The target is the Mce associated membrane protein from Actinomycetes.

Target sequence: MKLAGQQAQQAAIAYAQVLTSIDSNNVDQNFRQVLDGATGEFKDMYTQSSVQLRQLLIDNKASAHGVVVDSAVASETVNKVVVLVFVDQTVTNMAVPDPRIDRSRIKMTMEKVDGRWLASKVQLL

Starting binder sequence: MTPYEKFLAELKARVEFARILAAGDERAEQLEFIIQQYAFWYGVEDGDIEELFRELREFGREQ

Predicted structure:
Amino acid sequence: MKLAGQQAQQAAIAYAQVLTSIDSNNVDQNFRQVLDGATGEFKDMYTQSSVQLRQLLIDNKASAHGVVVDSAVASETVNKVVVLVFVDQTVTNMAVPDPRIDRSRIKMTMEKVDGRWLASKVQLL
Amino acid sequence: MTPYEKFLAELKARVEFARILAAGDERAEQLEFIIQQYAFWYGVEDGDIEELFRELREFGREQ
């Protein structure tokens, strides 16, 4: 059980960086990477919410790089681990001349599906 | 309509659509995460993001 929590926490950290990073030249690849790490409710919601927004980001030439600055396991079972993740992301785009740092506090529900830890819920705190 | 205004209008459309689909605080929090990420990437003003979140949470309580 403790080993499962560490594995899920590492997966949550890696996935949080996917969720908070984007290259406007590869927005479709980013979309596929987000969906590959998702399952259940979050996968459905991300699919439905992002379709029209992706094209507008291409036009804006946005770039972001997310770094997890801290995380903690909030609860765990053998197949389900809730991880709190704190992310700093540096954002640039053509509309904003200076890079800025945006911060997110995220509660991630990680579920083990066919040997992989996938995010079934990603909640803004 | 400026590109900024068009992007903000699309975000508002996502909130309005979610009023039909999002029941419960956990679904609202997940949609808020998604909206926040796209808003950060586009450069949406913090005040406009806060207004979108206020509208989304009002929907959840009124259902």

All structures and binding effects described here were predicted by computation, not measured.

The first candidate carried the binder mutations I34->Y/W41->V. I34 lay against target F42, M45, Y46 and S49, while W41, on the same helix, touched target T20, I22 and L57 and hydrogen-bonded to Q89 and N93. The pair ranked far lower than the starting design. No reliable binding pose emerged, and neither mutation could be blamed alone.

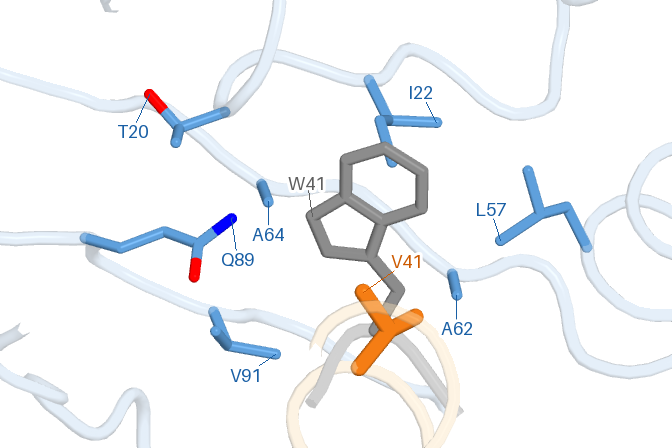
W41->V, with the old side chain in gray, the new one in orange and target residues, including T20, I22, L57 and Q89, in blue. In every panel, a dashed line is a polar contact in that particular model; the discussion ignores those that don't recur across predictions.

L31->T/W41->L replaced the same tryptophan in the starting design, along with a leucine that grazed target M45 and S49. It was predicted to strengthen binding greatly and became the current lead. L41 nestled among target I22, L57, A62, S63 and A64, T31 only brushed M45, and binder F17 gained contacts with target S49 and Q52. Leucine may have fitted the largely nonpolar pocket better than tryptophan, although the two mutations were not separated.

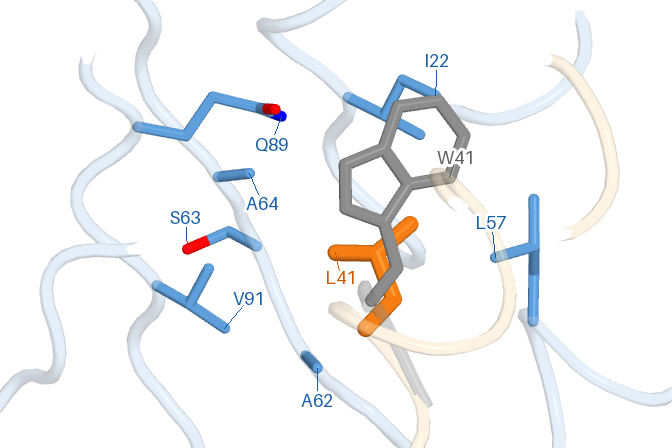
W41->L among target I22, L57, A62, S63 and A64.

R27->A shortened a binder arginine that, in the current lead, barely reached target M45. The candidate ranked much lower. Alanine kept that faint contact, so the immediate surroundings offered no explanation, though binder F17 lost its contacts with target S49 and Q52.

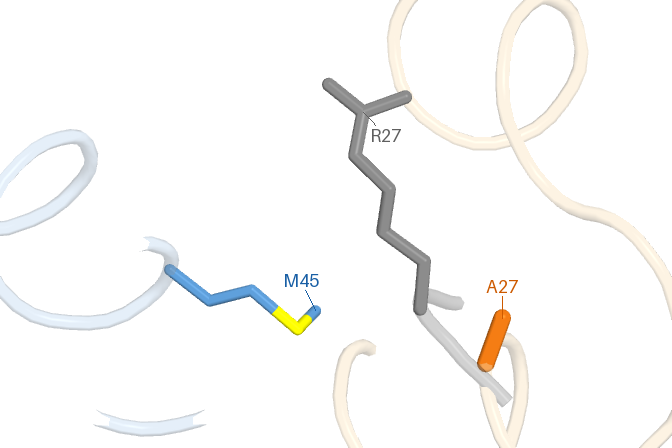
R27->A beside target M45.

Binder Q37, which rested on target T20 and hydrogen-bonded to Q89 and S104, was changed by Q37->H. The mutation was predicted to be very damaging. Histidine made none of those contacts and only skimmed target L19. Its rigid ring probably could not place polar atoms where the flexible glutamine had.

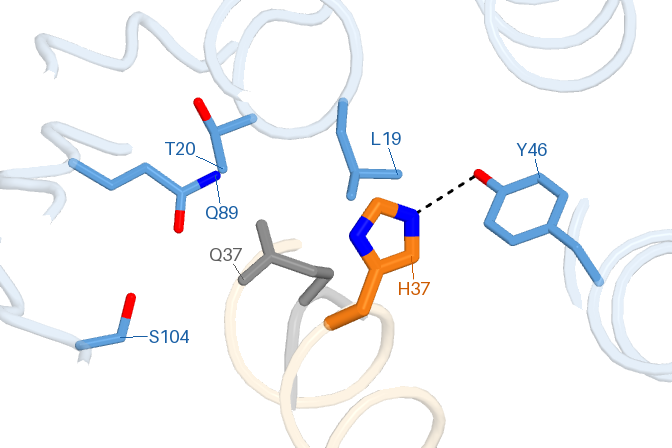
Q37->H near target L19, T20, Q89 and S104.

V44->L enlarged a binder loop residue at the fringe of target R100 and D102. This was predicted to weaken binding sharply. The L44 backbone gained a hydrogen bond to target R100, but binder E10, R14 and F17 lost contacts along the target helix containing S49, Q52 and L56. The local gain may have come at the cost of shifting the binder.

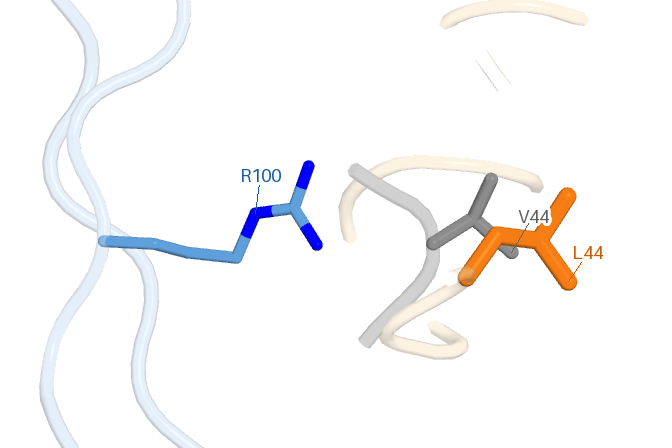
V44->L next to target R100.

I34->L moved a branch in the binder side chain seated against target F42, M45, Y46 and S49. It ranked far below the current lead. Leucine kept M45 and Y46 but lost F42 and S49. The two isomers are similarly hydrophobic, so shape appeared to matter at this site.

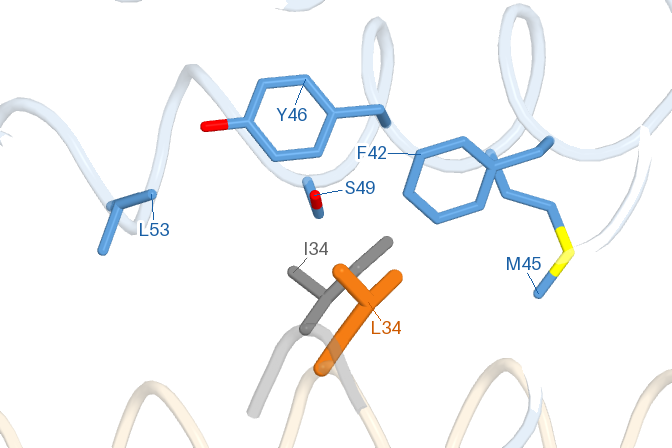
I34->L with target F42, M45, Y46 and S49.

D46->N removed the charge from a binder residue that touched target D102 and hydrogen-bonded to the R103 backbone. Binding was predicted to be much weaker. Asparagine lost that bond and barely reached target R100 and D102. Any relief of repulsion between the two aspartates was apparently outweighed by lost contacts.

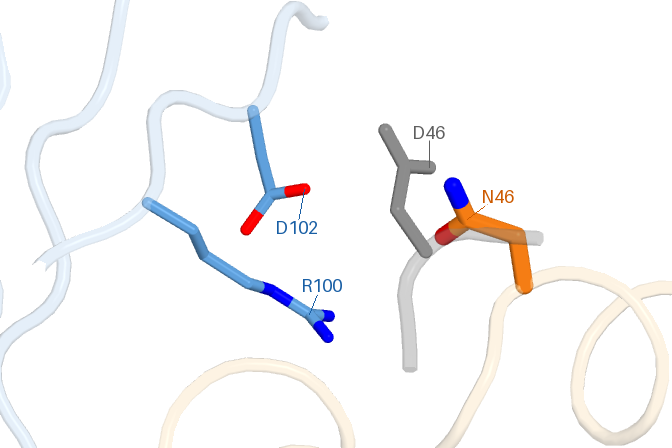
D46->N near target R100 and D102, with the old binder laid onto the new pose.

E10->M/D46->W changed the same aspartate together with a binder glutamate that leaned on target L56. The pair was predicted to be tolerated, with no clear gain, and was not carried forward. M10 still touched L56, while W46 lay against target D102 and R103 and kept the hydrogen bond to the R103 backbone. Set beside the asparagine result, this suggested that maintaining contact here mattered more than charge, though M10 could have contributed.

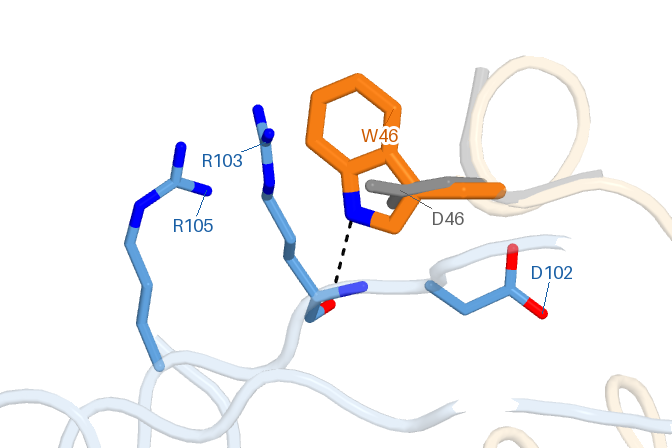
D46->W beside target D102, R103 and R105.

Next came R14->S/F33->G. Binder R14 hydrogen-bonded to the backbone of target Q52, and F33 sat among target L19, F42, I106, V122 and L124. This candidate ranked far lower. S14 still bonded to Q52, but G33 retained only a glancing contact with L124. Emptying a hydrophobic pocket and putting flexible glycine in a helix were plausible causes, although the serine's share was unknown.

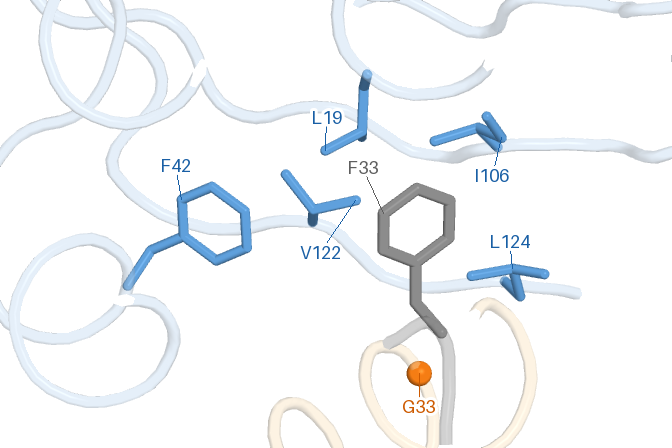
F33->G amid target L19, F42, I106, V122 and L124.

Q37->N kept the amide but shortened the binder side chain that reached target T20, Q89 and S104. The change was predicted to weaken binding substantially. Asparagine held on to the Q89 hydrogen bond alone. Since histidine had also lost its seat on T20, the position seemed to need glutamine's reach as well as its polarity.

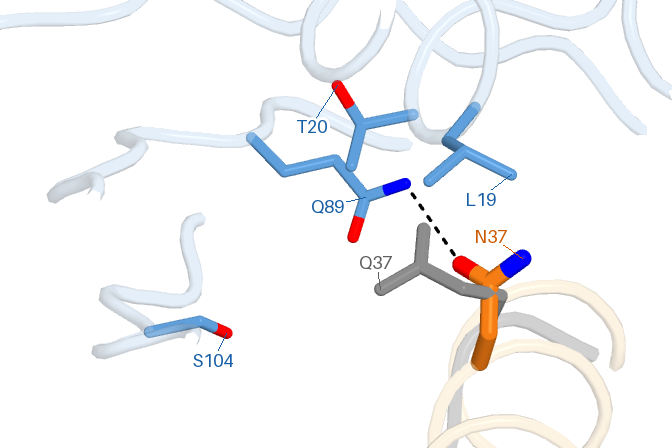
Q37->N with target T20, Q89 and S104.

In Q36->L/F40->Q, the binder exchanged a glutamine that hydrogen-bonded to target S104 and touched L124, and a phenylalanine lying on target Q89 and D102. The combination was predicted to be severely damaging. The complex could not be modelled with confidence, leaving no new contacts to interpret.

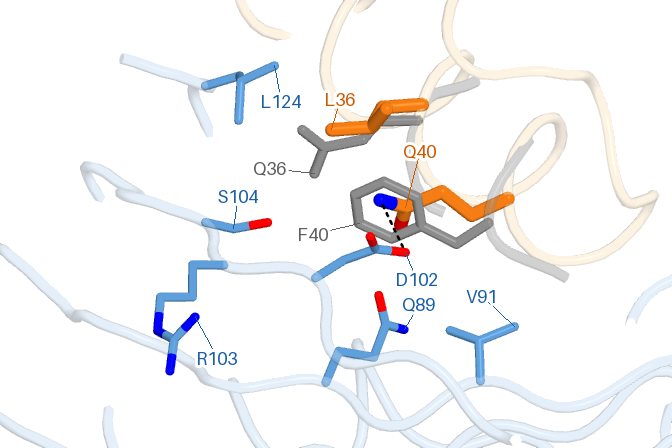
Q36->L/F40->Q near target Q89, D102, S104 and L124.

Q36->M altered only the binder glutamine that bridged target S104 and L124. It ranked much lower, again without a dependable pose. Methionine is similar in length but has no amide, so losing the hydrogen bond to S104 was a likely cause.

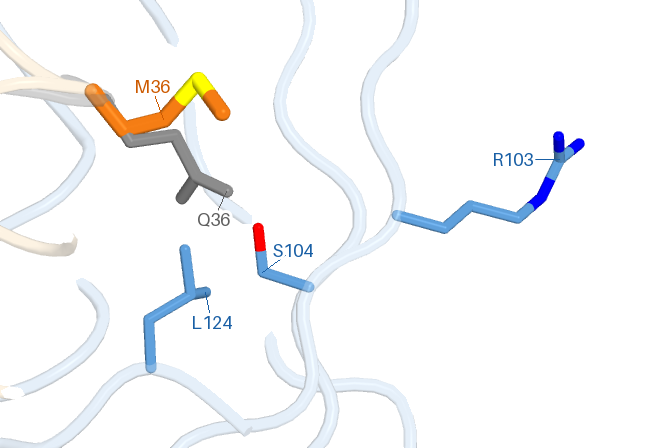
Q36->M beside target R103, S104 and L124.

F40->L put a smaller hydrophobic side chain in place of the binder ring on target Q89 and D102. It was predicted to be advantageous and joined T31 and L41 in the current lead. L40 touched target V91 and D102, and binder E26 and Q30 gained contacts with target Q123. Some contacts disappeared, including the bond from binder Q37 to target S104, but a better nonpolar fit against V91 may have more than compensated.

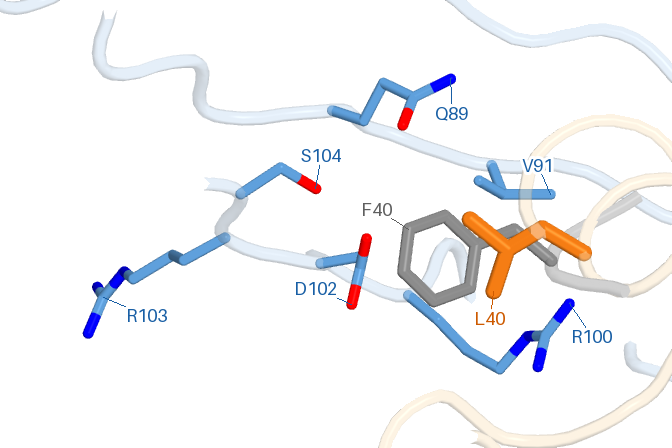
F40->L among target Q89, V91 and D102.

L41->F put an aromatic ring where the binder's leucine met target I22, L57, A62 and S63. The candidate ranked far below the new lead. Phenylalanine touched target T20, as tryptophan had, and gained A64, but lost A62 and S63. This single mutation supported the idea that the pocket suited leucine better than a bulky ring.

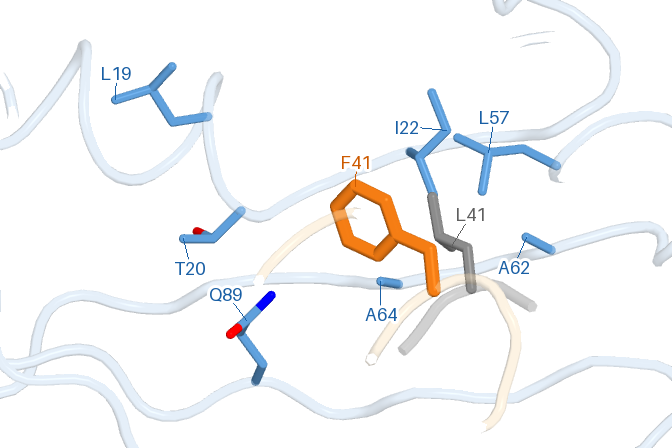
L41->F with target T20, I22, L57, A62 and A64.

P3->R/K6->A changed two residues in the binder's first helix, neither in steady contact with the target. The ranking was essentially unchanged, and the current lead was kept. R3 formed a hydrogen bond to target N60, while A6 remained uninvolved. A peripheral hydrogen bond may add little because it competes with water.

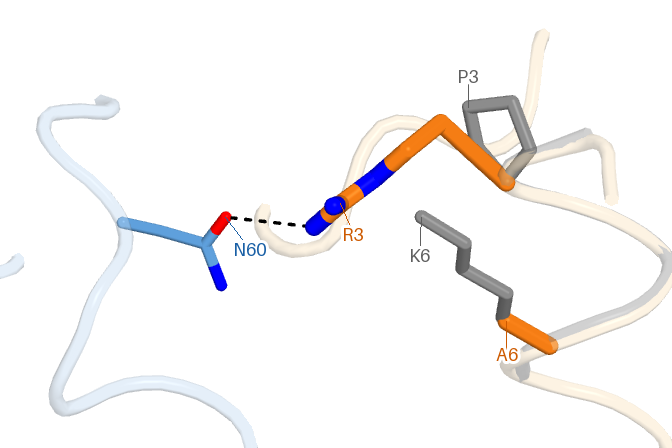
P3->R/K6->A and target N60.

R14->K preserved the positive charge of a binder loop residue that by now only skirted target Q52, Q55 and L56. It was predicted to be tolerated but offered no advantage and was not adopted. Lysine settled against Q52, apparently too modest a change to matter.

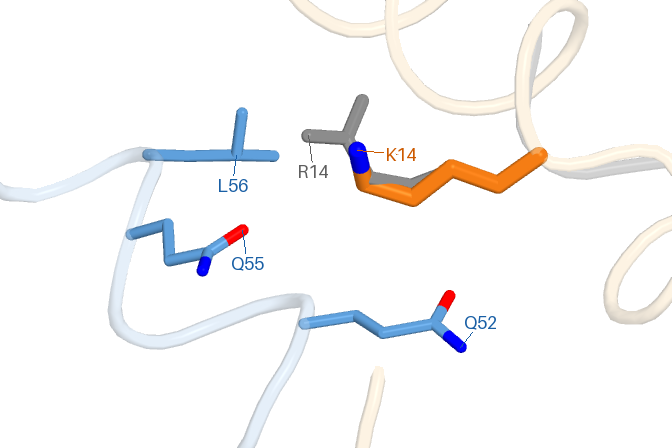
R14->K near target Q52, Q55 and L56.

With Q36->R, a longer, charged side chain replaced the binder glutamine that contacted target S104 and L124. The mutation was predicted to weaken binding greatly. Arginine kept L124 and formed a salt bridge with target D102, but lost the S104 hydrogen bond, and binder L40 left target V91. As with methionine, the result suggested that glutamine's particular fit to S104 was hard to replace.

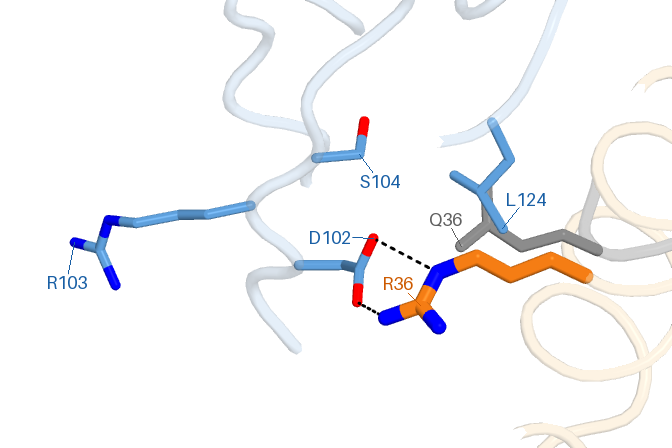
Q36->R with target D102, S104 and L124.

P3->R/Q37->H changed the binder proline that had no steady partner and the glutamine that touched target T20 and bonded to Q89. The pair ranked far lower. R3 again bonded to target N60, but H37 made only faint contacts. Histidine was the probable cause, since it had been damaging alone, whereas R3 had been tolerated alongside A6.

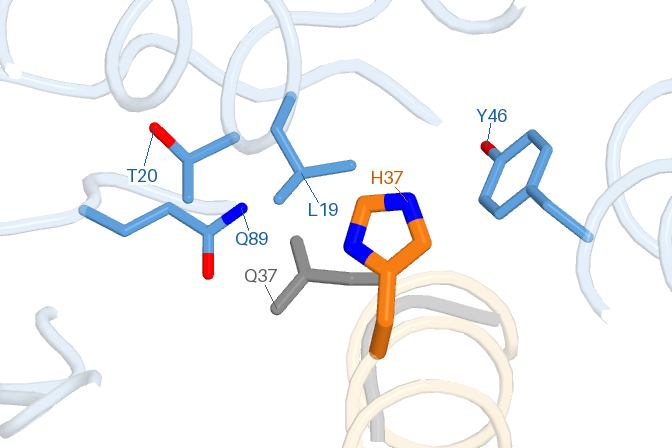
Q37->H among target L19, T20, Y46 and Q89.

G43->S added a side chain to a binder loop glycine just within reach of target N93 and R100. This was predicted to be highly damaging. Serine merely grazed target V96 and R100, which did little to explain the drop. The loop may have required a backbone conformation that glycine adopts more easily.

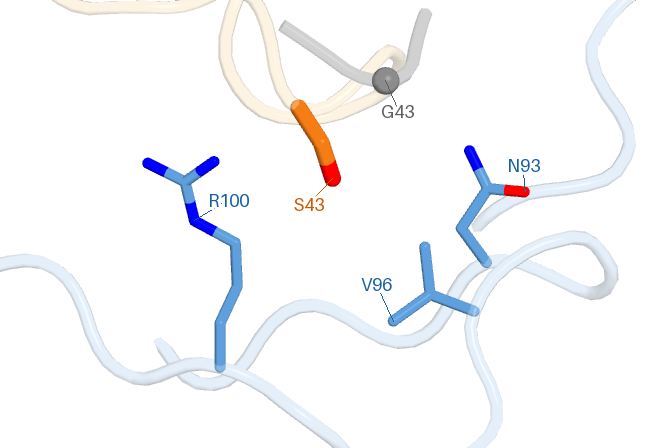
G43->S near target N93, V96 and R100.

The best design overall carried L31->T/F40->L/W41->L. It ranked far higher than the starting design, and its interface was predicted with confidence.

Final binder sequence: MTPYEKFLAELKARVEFARILAAGDERAEQTEFIIQQYALLYGVEDGDIEELFRELREFGREQ

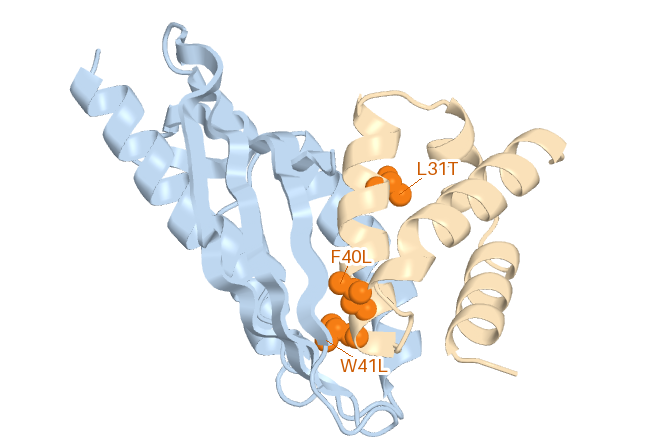
The whole final complex, with the target in pale blue, the binder in pale orange and the side chains that differ from the start as orange spheres.

Against this target, the predictions favored a binder whose third helix carried most of the interface with closely fitted hydrophobic side chains. These were phenylalanine at 33 for the target pocket around L19, F42 and I106, isoleucine at 34 for target F42, M45, Y46 and S49, leucine at 40 for target V91, and leucine at 41 for target I22, L57 and A62. Between them, glutamine was preferred at both 36 and 37, hydrogen-bonding to target S104 and Q89 respectively. Binder E26, E29 and Q30 engaged the target strand from K121 to L124, and binder Y38 and Y42 covered target L57, but these positions were never varied.

The predictions argued against aromatic rings at binder position 41, leucine at 34, replacing either of the glutamines at 36 and 37 and, less directly, removing the ring at 33. They also favored keeping binder R27, G43 and V44 despite their sparse contacts, and avoiding asparagine at 46. Binder positions 3, 6, 10 and 14 accepted some changes without benefit. A new hydrogen bond or salt bridge was not enough to improve predicted binding when existing contacts were lost with it.